User: The target is a bacterial four-helix bundle protein: MDHKELKVWKNAIDSVTEIYKISSAFPKTEIYGLTEQLRRAAVSVPSNIAEGAARGSDKEFIHFLYISLGSLAEAETQIIIAKRLGYLGDNKEILNSLQTIRKMLTGLIKYLKNK
The starting minibinder is: GEEEEEEEEEEAERVLWLAKELIKQLERQIKKLKKVIGDSKKVKYFKKELKKFKKLLKEAKEKGASAEELIKLLIKIYKVQVRVKRVYKEAKKQ

This is the structural model for those sequences.
Amino acid sequence: MDHKELKVWKNAIDSVTEIYKISSAFPKTEIYGLTEQLRRAAVSVPSNIAEGAARGSDKEFIHFLYISLGSLAEAETQIIIAKRLGYLGDNKEILNSLQTIRKMLTGLIKYLKNK
Amino acid sequence: GEEEEEEEEEEAERVLWLAKELIKQLERQIKKLKKVIGDSKKVKYFKKELKKFKKLLKEAKEKGASAEELIKLLIKIYKVQVRVKRVYKEAKKQ
Repeated sequence: MDHKELKVWKNAIDSVTEIYKISSAFPKTEIYGLTEQLRRAAVSVPSNIAEGAARGSDKEFIHFLYISLGSLAEAETQIIIAKRLGYLGDNKEILNSLQTIRKMLTGLIKYLKNK
Repeated sequence: GEEEEEEEEEEAERVLWLAKELIKQLERQIKKLKKVIGDSKKVKYFKKELKKFKKLLKEAKEKGASAEELIKLLIKIYKVQVRVKRVYKEAKKQ
């Protein structure tokens, strides 16, 4: 894993930690609902980055990076929903962190396509 | 002012991206479900919803829909995605 790949992976890992923290305050009725779904989506982001980086080709790597982007979109949607349900107050900081990861992922995909 | 307009446009762009990604996921998830339960009534219903969401998102983008309007659409897409995942999980128990 090169420096660019490692940086996006580390940012994604940090976002998982933050998502576990903020979702710990969700109602217990959501343990197997929104809380579980959000945490699963969050973990999938760095997991698919690492999976793609372990593959033998850029084409496969790009495939897994797109899967990571999809998981990221799912997590962001669930955070927006959580705020609307009143489970989360200000979500600006976490959404900005996820947007940073999105920009890093799209940049990495563009790099791999054009090298 | 100018700061609020920039934040609204930025939020709308974010939600538009999210909706596009969820539609891509939903399409793949419906195809995956079809492989398990065939072109059943449930699969046909989800395909119809997917087609509707694609049209609504295109229309919303063309008219410059607000972030609030886009969020309402995003939530509708997400709710159908949750249903597709649930039906898939139940179908795999057979």

Where do they meet?

Reply: Binder helices 1 and 3 cover a helical patch around target G70, A73, T77 and I81, flanked by charged target residues E74, E76, R84 and R102. Structures and outcomes here are computed, with each mutation's effect inferred from a predicted interface. Each design is compared with the working design, the best so far, and its mutations are dropped unless it takes that place.

User: Binder E10 has no steady contact, R14 bonds to target E76 and Q99, L22 rests on target A73 and T77, and Q25 hydrogen-bonds to target G70's backbone. Do E10->Q, R14->K, L22->R and Q25->L improve, impair or maintain predicted binding?

Reply: They are predicted to impair it greatly, leaving no reliable pose. Burying arginine's charge at binder position 22 may be costly, though no mutation is isolated.

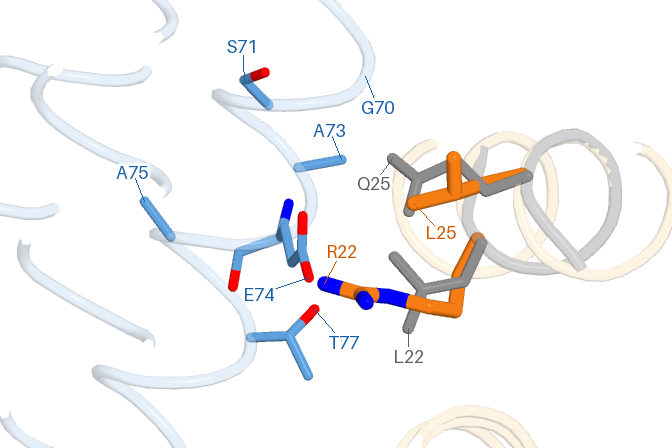
L22->R and Q25->L overlaid on the earlier pose near target G70, A73 and T77, with old side chains gray, new ones orange and target residues blue. These views use one predicted model apiece and draw its polar contacts as dashes; the text counts only contacts that most of the models share.

User: Binder E7 grazes target K92. Does E7->Q lose or gain affinity?

Reply: Neither, by the prediction. Binder Q7 holds no steady contact, and binder I75 settles against target R84. Position 7 seems too peripheral to matter much.

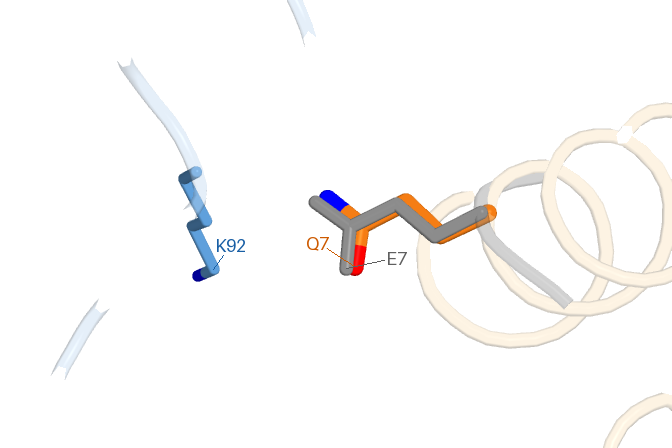
E7->Q beside target K92.

User: Binder E10 is free, R14 bonds to target E76 and Q99, and I75 brushes target I81 and R84. What happens to affinity with E10->G, R14->K and I75->E?

Reply: Predicted affinity falls sharply, and the binder's placement becomes uncertain. Glycine may loosen helix 1, or glutamate may sit badly beside nonpolar target I81.

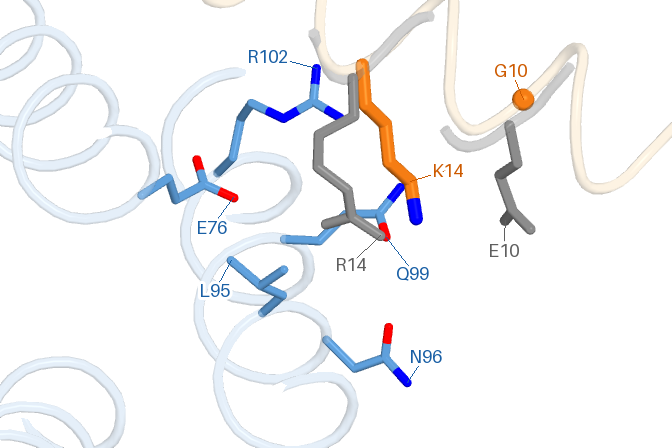
R14->K and E10->G overlaid on the earlier pose near target E76, Q99 and R102.

User: Binder K85 forms a salt bridge with target E74. Would K85->F make a stronger or weaker binder?

Reply: Much weaker in the prediction, with no dependable pose. This lone mutation suggests that a bulky, nonpolar ring is a poor neighbor for that acid.

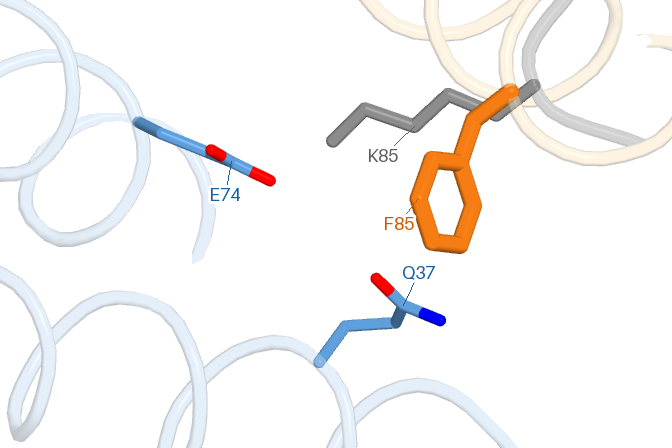
K85->F near target Q37 and E74.

User: Binder E7 skims target K92, L22 covers target A73 and T77, and K85 pairs with target E74. How do E7->D, L22->N and K85->M affect the favorability of binding?

Reply: Computed favorability goes far down, and no clear pose emerges. Losing the nonpolar cover at binder position 22 or the polar group at 85 could each contribute.

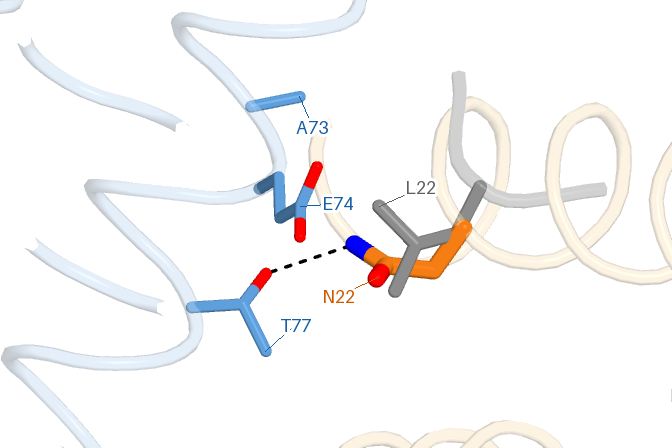
L22->N near target A73, E74 and T77.

User: Binder R14 bonds to target E76 and Q99, and I75 grazes target I81 and R84. Binder Y78 lies against target T77, Q78 and I81, hydrogen-bonding to target Q37 and Q78. How would R14->S, I75->Q and Y78->S change engagement?

Reply: They greatly weaken predicted engagement, and the pose is uncertain. The small serines probably leave gaps along both helices.

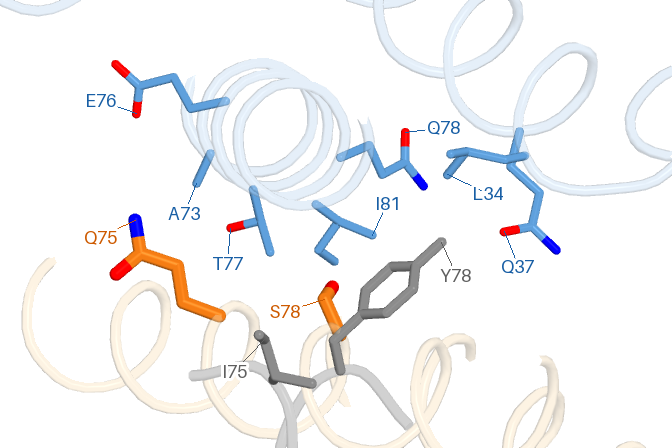
Y78->S and I75->Q near target Q37, T77, Q78 and I81.

User: Binder R14 pairs with target E76, E21 touches target A73, and Y78 hydrogen-bonds to target Q37 and Q78. Estimate the effect of R14->H, E21->L and Y78->F on binding.

Reply: They are expected to impair it, with no trustworthy pose. Phenylalanine lacks tyrosine's hydroxyl and histidine lacks arginine's reach, so lost polar bonds may be responsible.

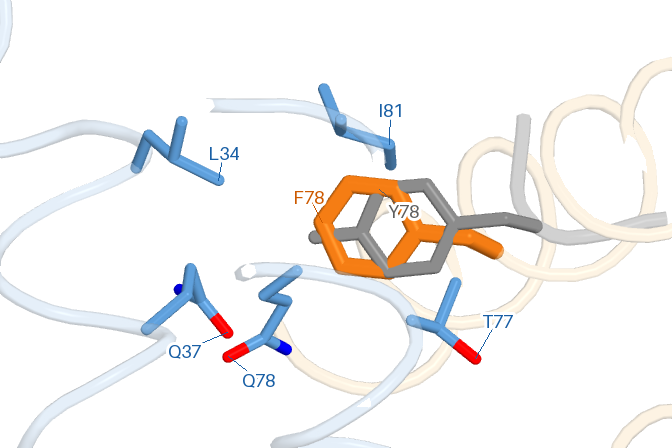
Y78->F near target Q37, T77, Q78 and I81.

User: Binder W17 lies against target L69, A73 and R102, Q25 bonds to target G70, and binder E13 and K48 have no steady contacts. Is affinity lost or gained with E13->A, W17->Y, Q25->V and K48->R?

Reply: Predicted affinity gains greatly, and all four enter the working design. Binder Y17 rests on target R102, V25 sits on target G70, and binder Q81 now touches and hydrogen-bonds to target E74. Binder A13 and R48 stay free. Smaller side chains at 17 and 25 may let the helices seat better, but the credit is shared.

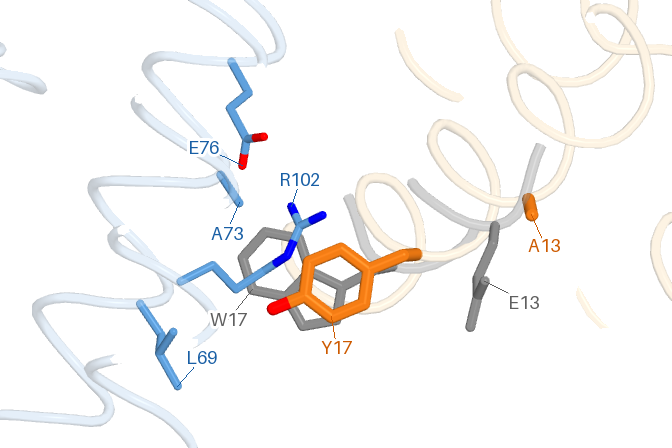
W17->Y and E13->A near target L69, A73 and R102.

User: Binder E68 pairs with target R84, I75 touches target I81, and K85 pairs with target E74. What do E68->D, I75->L and K85->R do to affinity?

Reply: Predicted affinity holds steady, so the working design stays. The contacts persist, probably because each swap keeps its chemistry, though binder R85 approaches like-charged target R40.

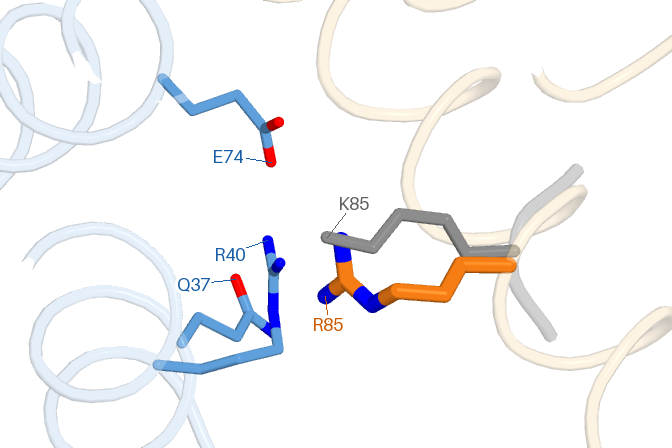
K85->R near target Q37, R40 and E74.

User: Binder L18 covers target A73 and E76, E21 touches target A73, and L22 covers target A73, E74 and T77. Would you call the binder stronger or weaker with L18->H, E21->L and L22->Q?

Reply: Far weaker, as modelled, and without a settled pose. Polar replacements for the leucines probably suit the surface around target A73 poorly, since alanine's side chain offers no hydrogen bond.

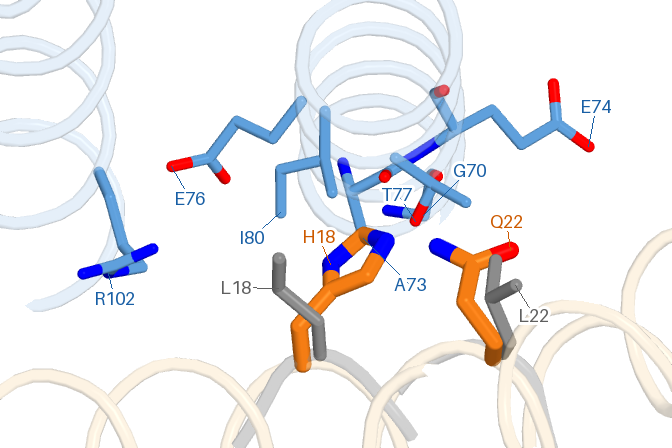
L18->H and L22->Q overlaid on the earlier pose near target A73, E76 and T77.

User: Binder L18 and L22 flank target A73, I71 leans on target R84, and V82 brushes target Q37. How is the favorability of binding affected by L18->N, L22->D, I71->D and V82->H?

Reply: It goes down steeply in the prediction, leaving the placement unresolved. Nonpolar contacts are stripped out, and binder D22 may also repel target E74.

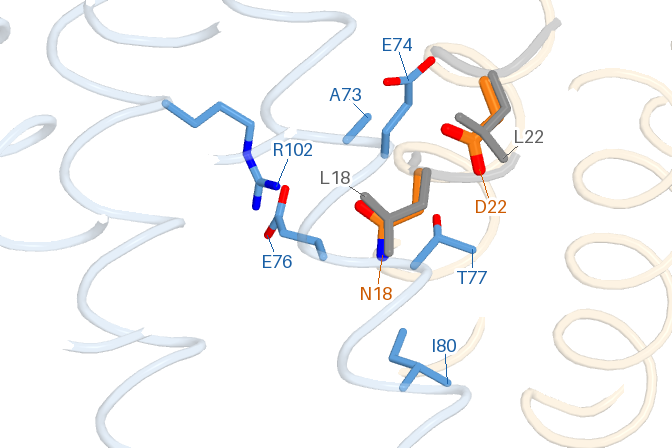
L18->N and L22->D overlaid on the earlier pose near target A73, E74 and E76.

User: Binder R14 now only grazes target Q99, L22 covers target A73, E74 and T77, R28 skims target Y66, I67 and G70, and K85 pairs with target E74. How would R14->E, L22->M, R28->L and K85->N change engagement?

Reply: Predicted engagement is about unchanged, so they are dropped. Binder E14 bonds to target Q99 and R102 but nears like-charged target E76. Binder M22 still covers target E74 and T77, while L28 and N85 hold no steady contact. Binder Y78 loses its bond to target Q78, and binder Q81 its packing against target E74. Gains may offset losses, and the salt bridge at 85 seems dispensable here.

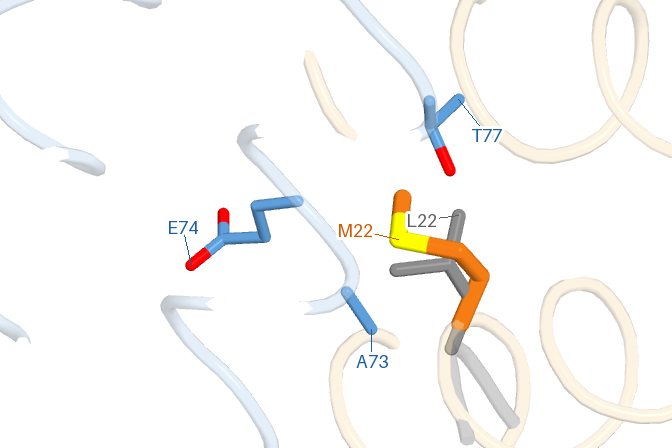
L22->M near target A73, E74 and T77.

User: With binder R14 just brushing target Q99, does R14->Y improve, impair or maintain predicted binding?

Reply: Predicted binding improves, and the mutation joins the working design. Binder Y14 lies against target E76 and Q99 and hydrogen-bonds to that glutamate. The rigid ring probably supplies packing the flexible arginine lacked, while its hydroxyl suits the polar surroundings.

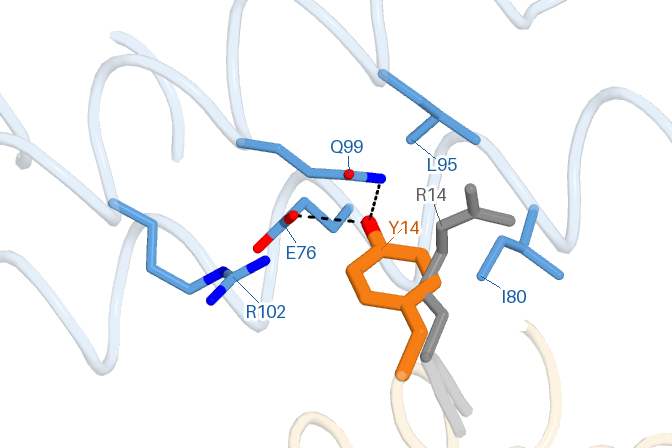
R14->Y near target E76, Q99 and R102.

User: Binder Y14 bonds to target E76, I71 leans on target R84, L74 rests on target T77, and Y78 bonds to target Q78. Do Y14->W, I71->L, L74->K and Y78->D lose or gain affinity?

Reply: They lose a great deal of predicted affinity, with no credible pose. Charges buried near target T77 are plausible culprits, so tryptophan can't be judged separately.

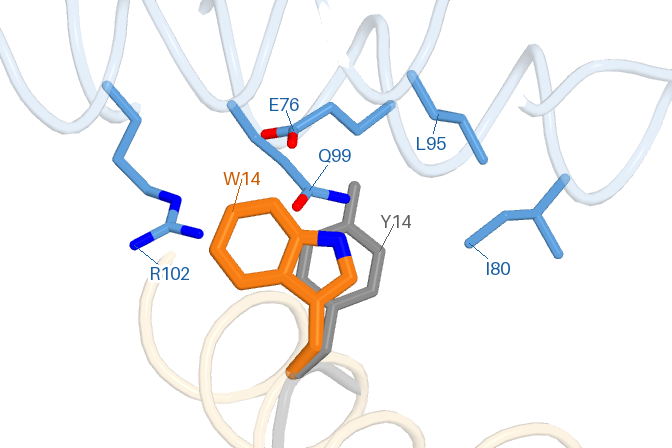
Y14->W overlaid on the earlier pose near target E76, Q99 and R102.

User: Binder Y14 and L18 meet target E76, while binder L22 and Y78 meet target T77. What happens to affinity with Y14->K, L18->H, L22->W and Y78->Q?

Reply: Computed affinity falls heavily, and the pose is in doubt. Tryptophan may crowd the center, while the other mutations give up established packing.

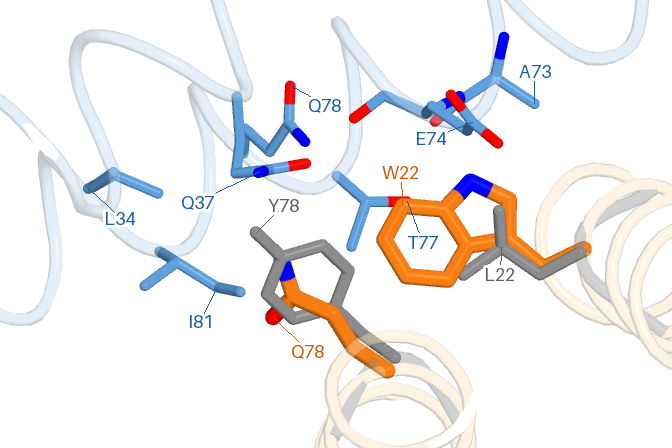
Y78->Q and L22->W overlaid on the earlier pose near target A73, T77 and Q78.

User: Binder E21 touches target A73, L74 target T77, and I75 target I81. Do E21->D, L74->E and I75->V give a stronger or weaker binder?

Reply: A much weaker one is predicted, despite new polar bonds. Binder D21 pairs with target R102, binder E74 bonds to target T77, and binder Q29 bonds to target E74. However, binder V75 only grazes target I81, and binder Y78 loses its bond to target Q78. The new bonds may not repay burying a charge and thinning the packing.

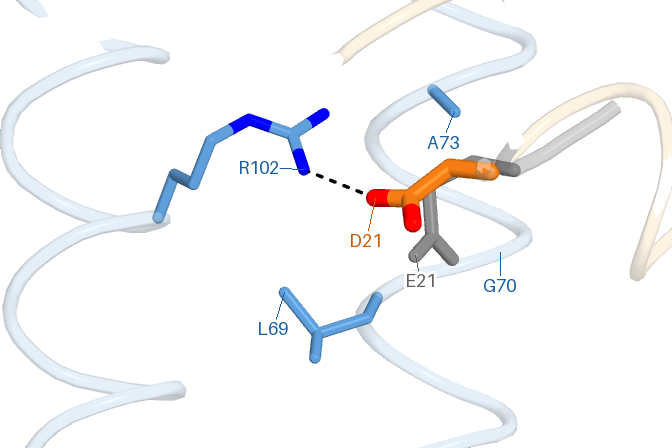
E21->D near target A73 and R102.

User: Binder Y78 covers target T77 and I81 and bonds to target Q78, binder Q81 bonds to target E74, and binder V84 is free. How do Y78->N, Q81->L and V84->L affect the favorability of binding?

Reply: Predicted favorability goes up, and all three are carried forward. Binder N78 still meets target T77 and I81 and bonds to target Q78. Binder L81 lies against target E74, V82 now meets target Q37, and binder L84 stays free. Binder V25 loses contact with target E74, and K85 a bond to target Q37. Compact asparagine may let helix 3 sit closer, though no mutation is isolated.

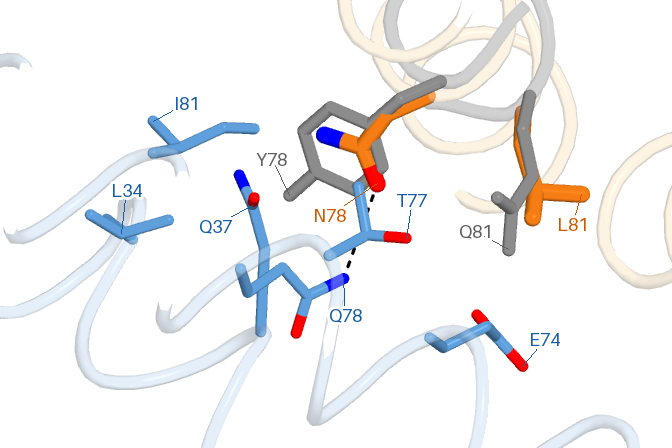
Y78->N and Q81->L near target E74, T77, Q78 and I81.

User: Binder V25 sits on target G70, R28 on target I67, N78 bonds to target Q78, and K85 pairs with target E74. How would V25->K, R28->Y, N78->Q and K85->Q change engagement?

Reply: They weaken modelled engagement greatly. Binder K25, Q78 and Q85 all bond to target E74, K25 also bonds to target S71, and Y28 just skims target H63 and I67. The contacts don't readily explain the drop, though losing the close fit over target G70 may contribute.

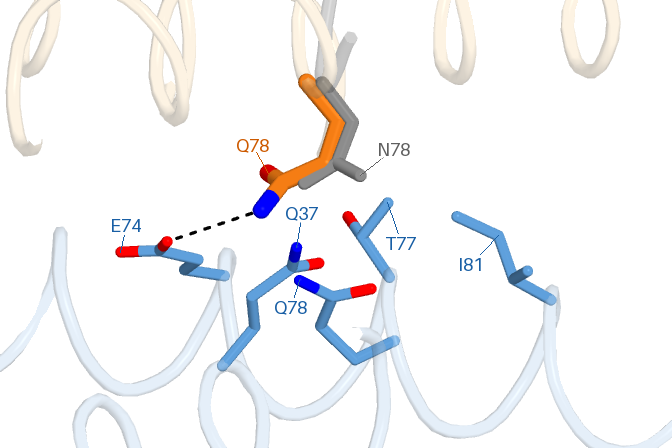
N78->Q near target E74, T77 and Q78.

User: Which design is best overall, and what does this target want?

Reply: The best carries E13->A, R14->Y, W17->Y, Q25->V, K48->R, Y78->N, Q81->L and V84->L. Its predicted interface is confident and far better than the starting one: GEEEEEEEEEEAAYVLYLAKELIKVLERQIKKLKKVIGDSKKVKYFKRELKKFKKLLKEAKEKGASAEELIKLLIKINKVLVRLKRVYKEAKKQ

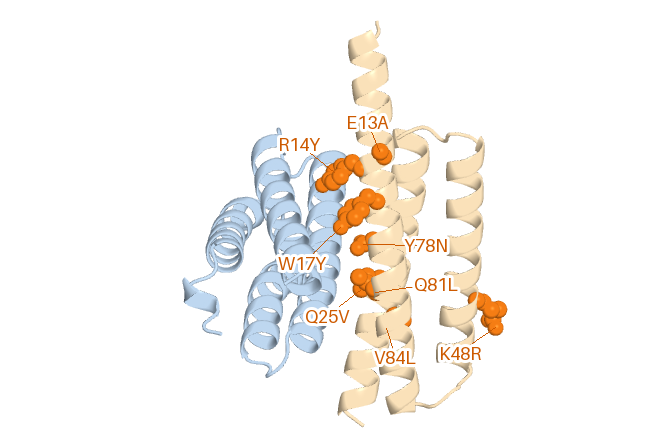
The final complex, with the target pale blue, the binder pale orange and side chains that differ from the start as orange spheres.

The predictions favor a nonpolar center: binder L18, L22 and L74 over target A73 and T77, compact V25 over target G70, and I75 against target I81. Methionine at 22 and leucine at 75 appear tolerated.

Around it, they favor side chains that both pack and hydrogen-bond: binder Y14 at target E76 and Q99, Y17 at target R102, and N78 at target Q78. Binder E68 and I71 meet target R84, while binder L81 and K85 meet target E74.

They disfavor phenylalanine at binder position 85 and, on evidence from combined mutations, polar or charged residues at 18, 22 and 74. Extra polar bonds do not seem to make up for poorer packing.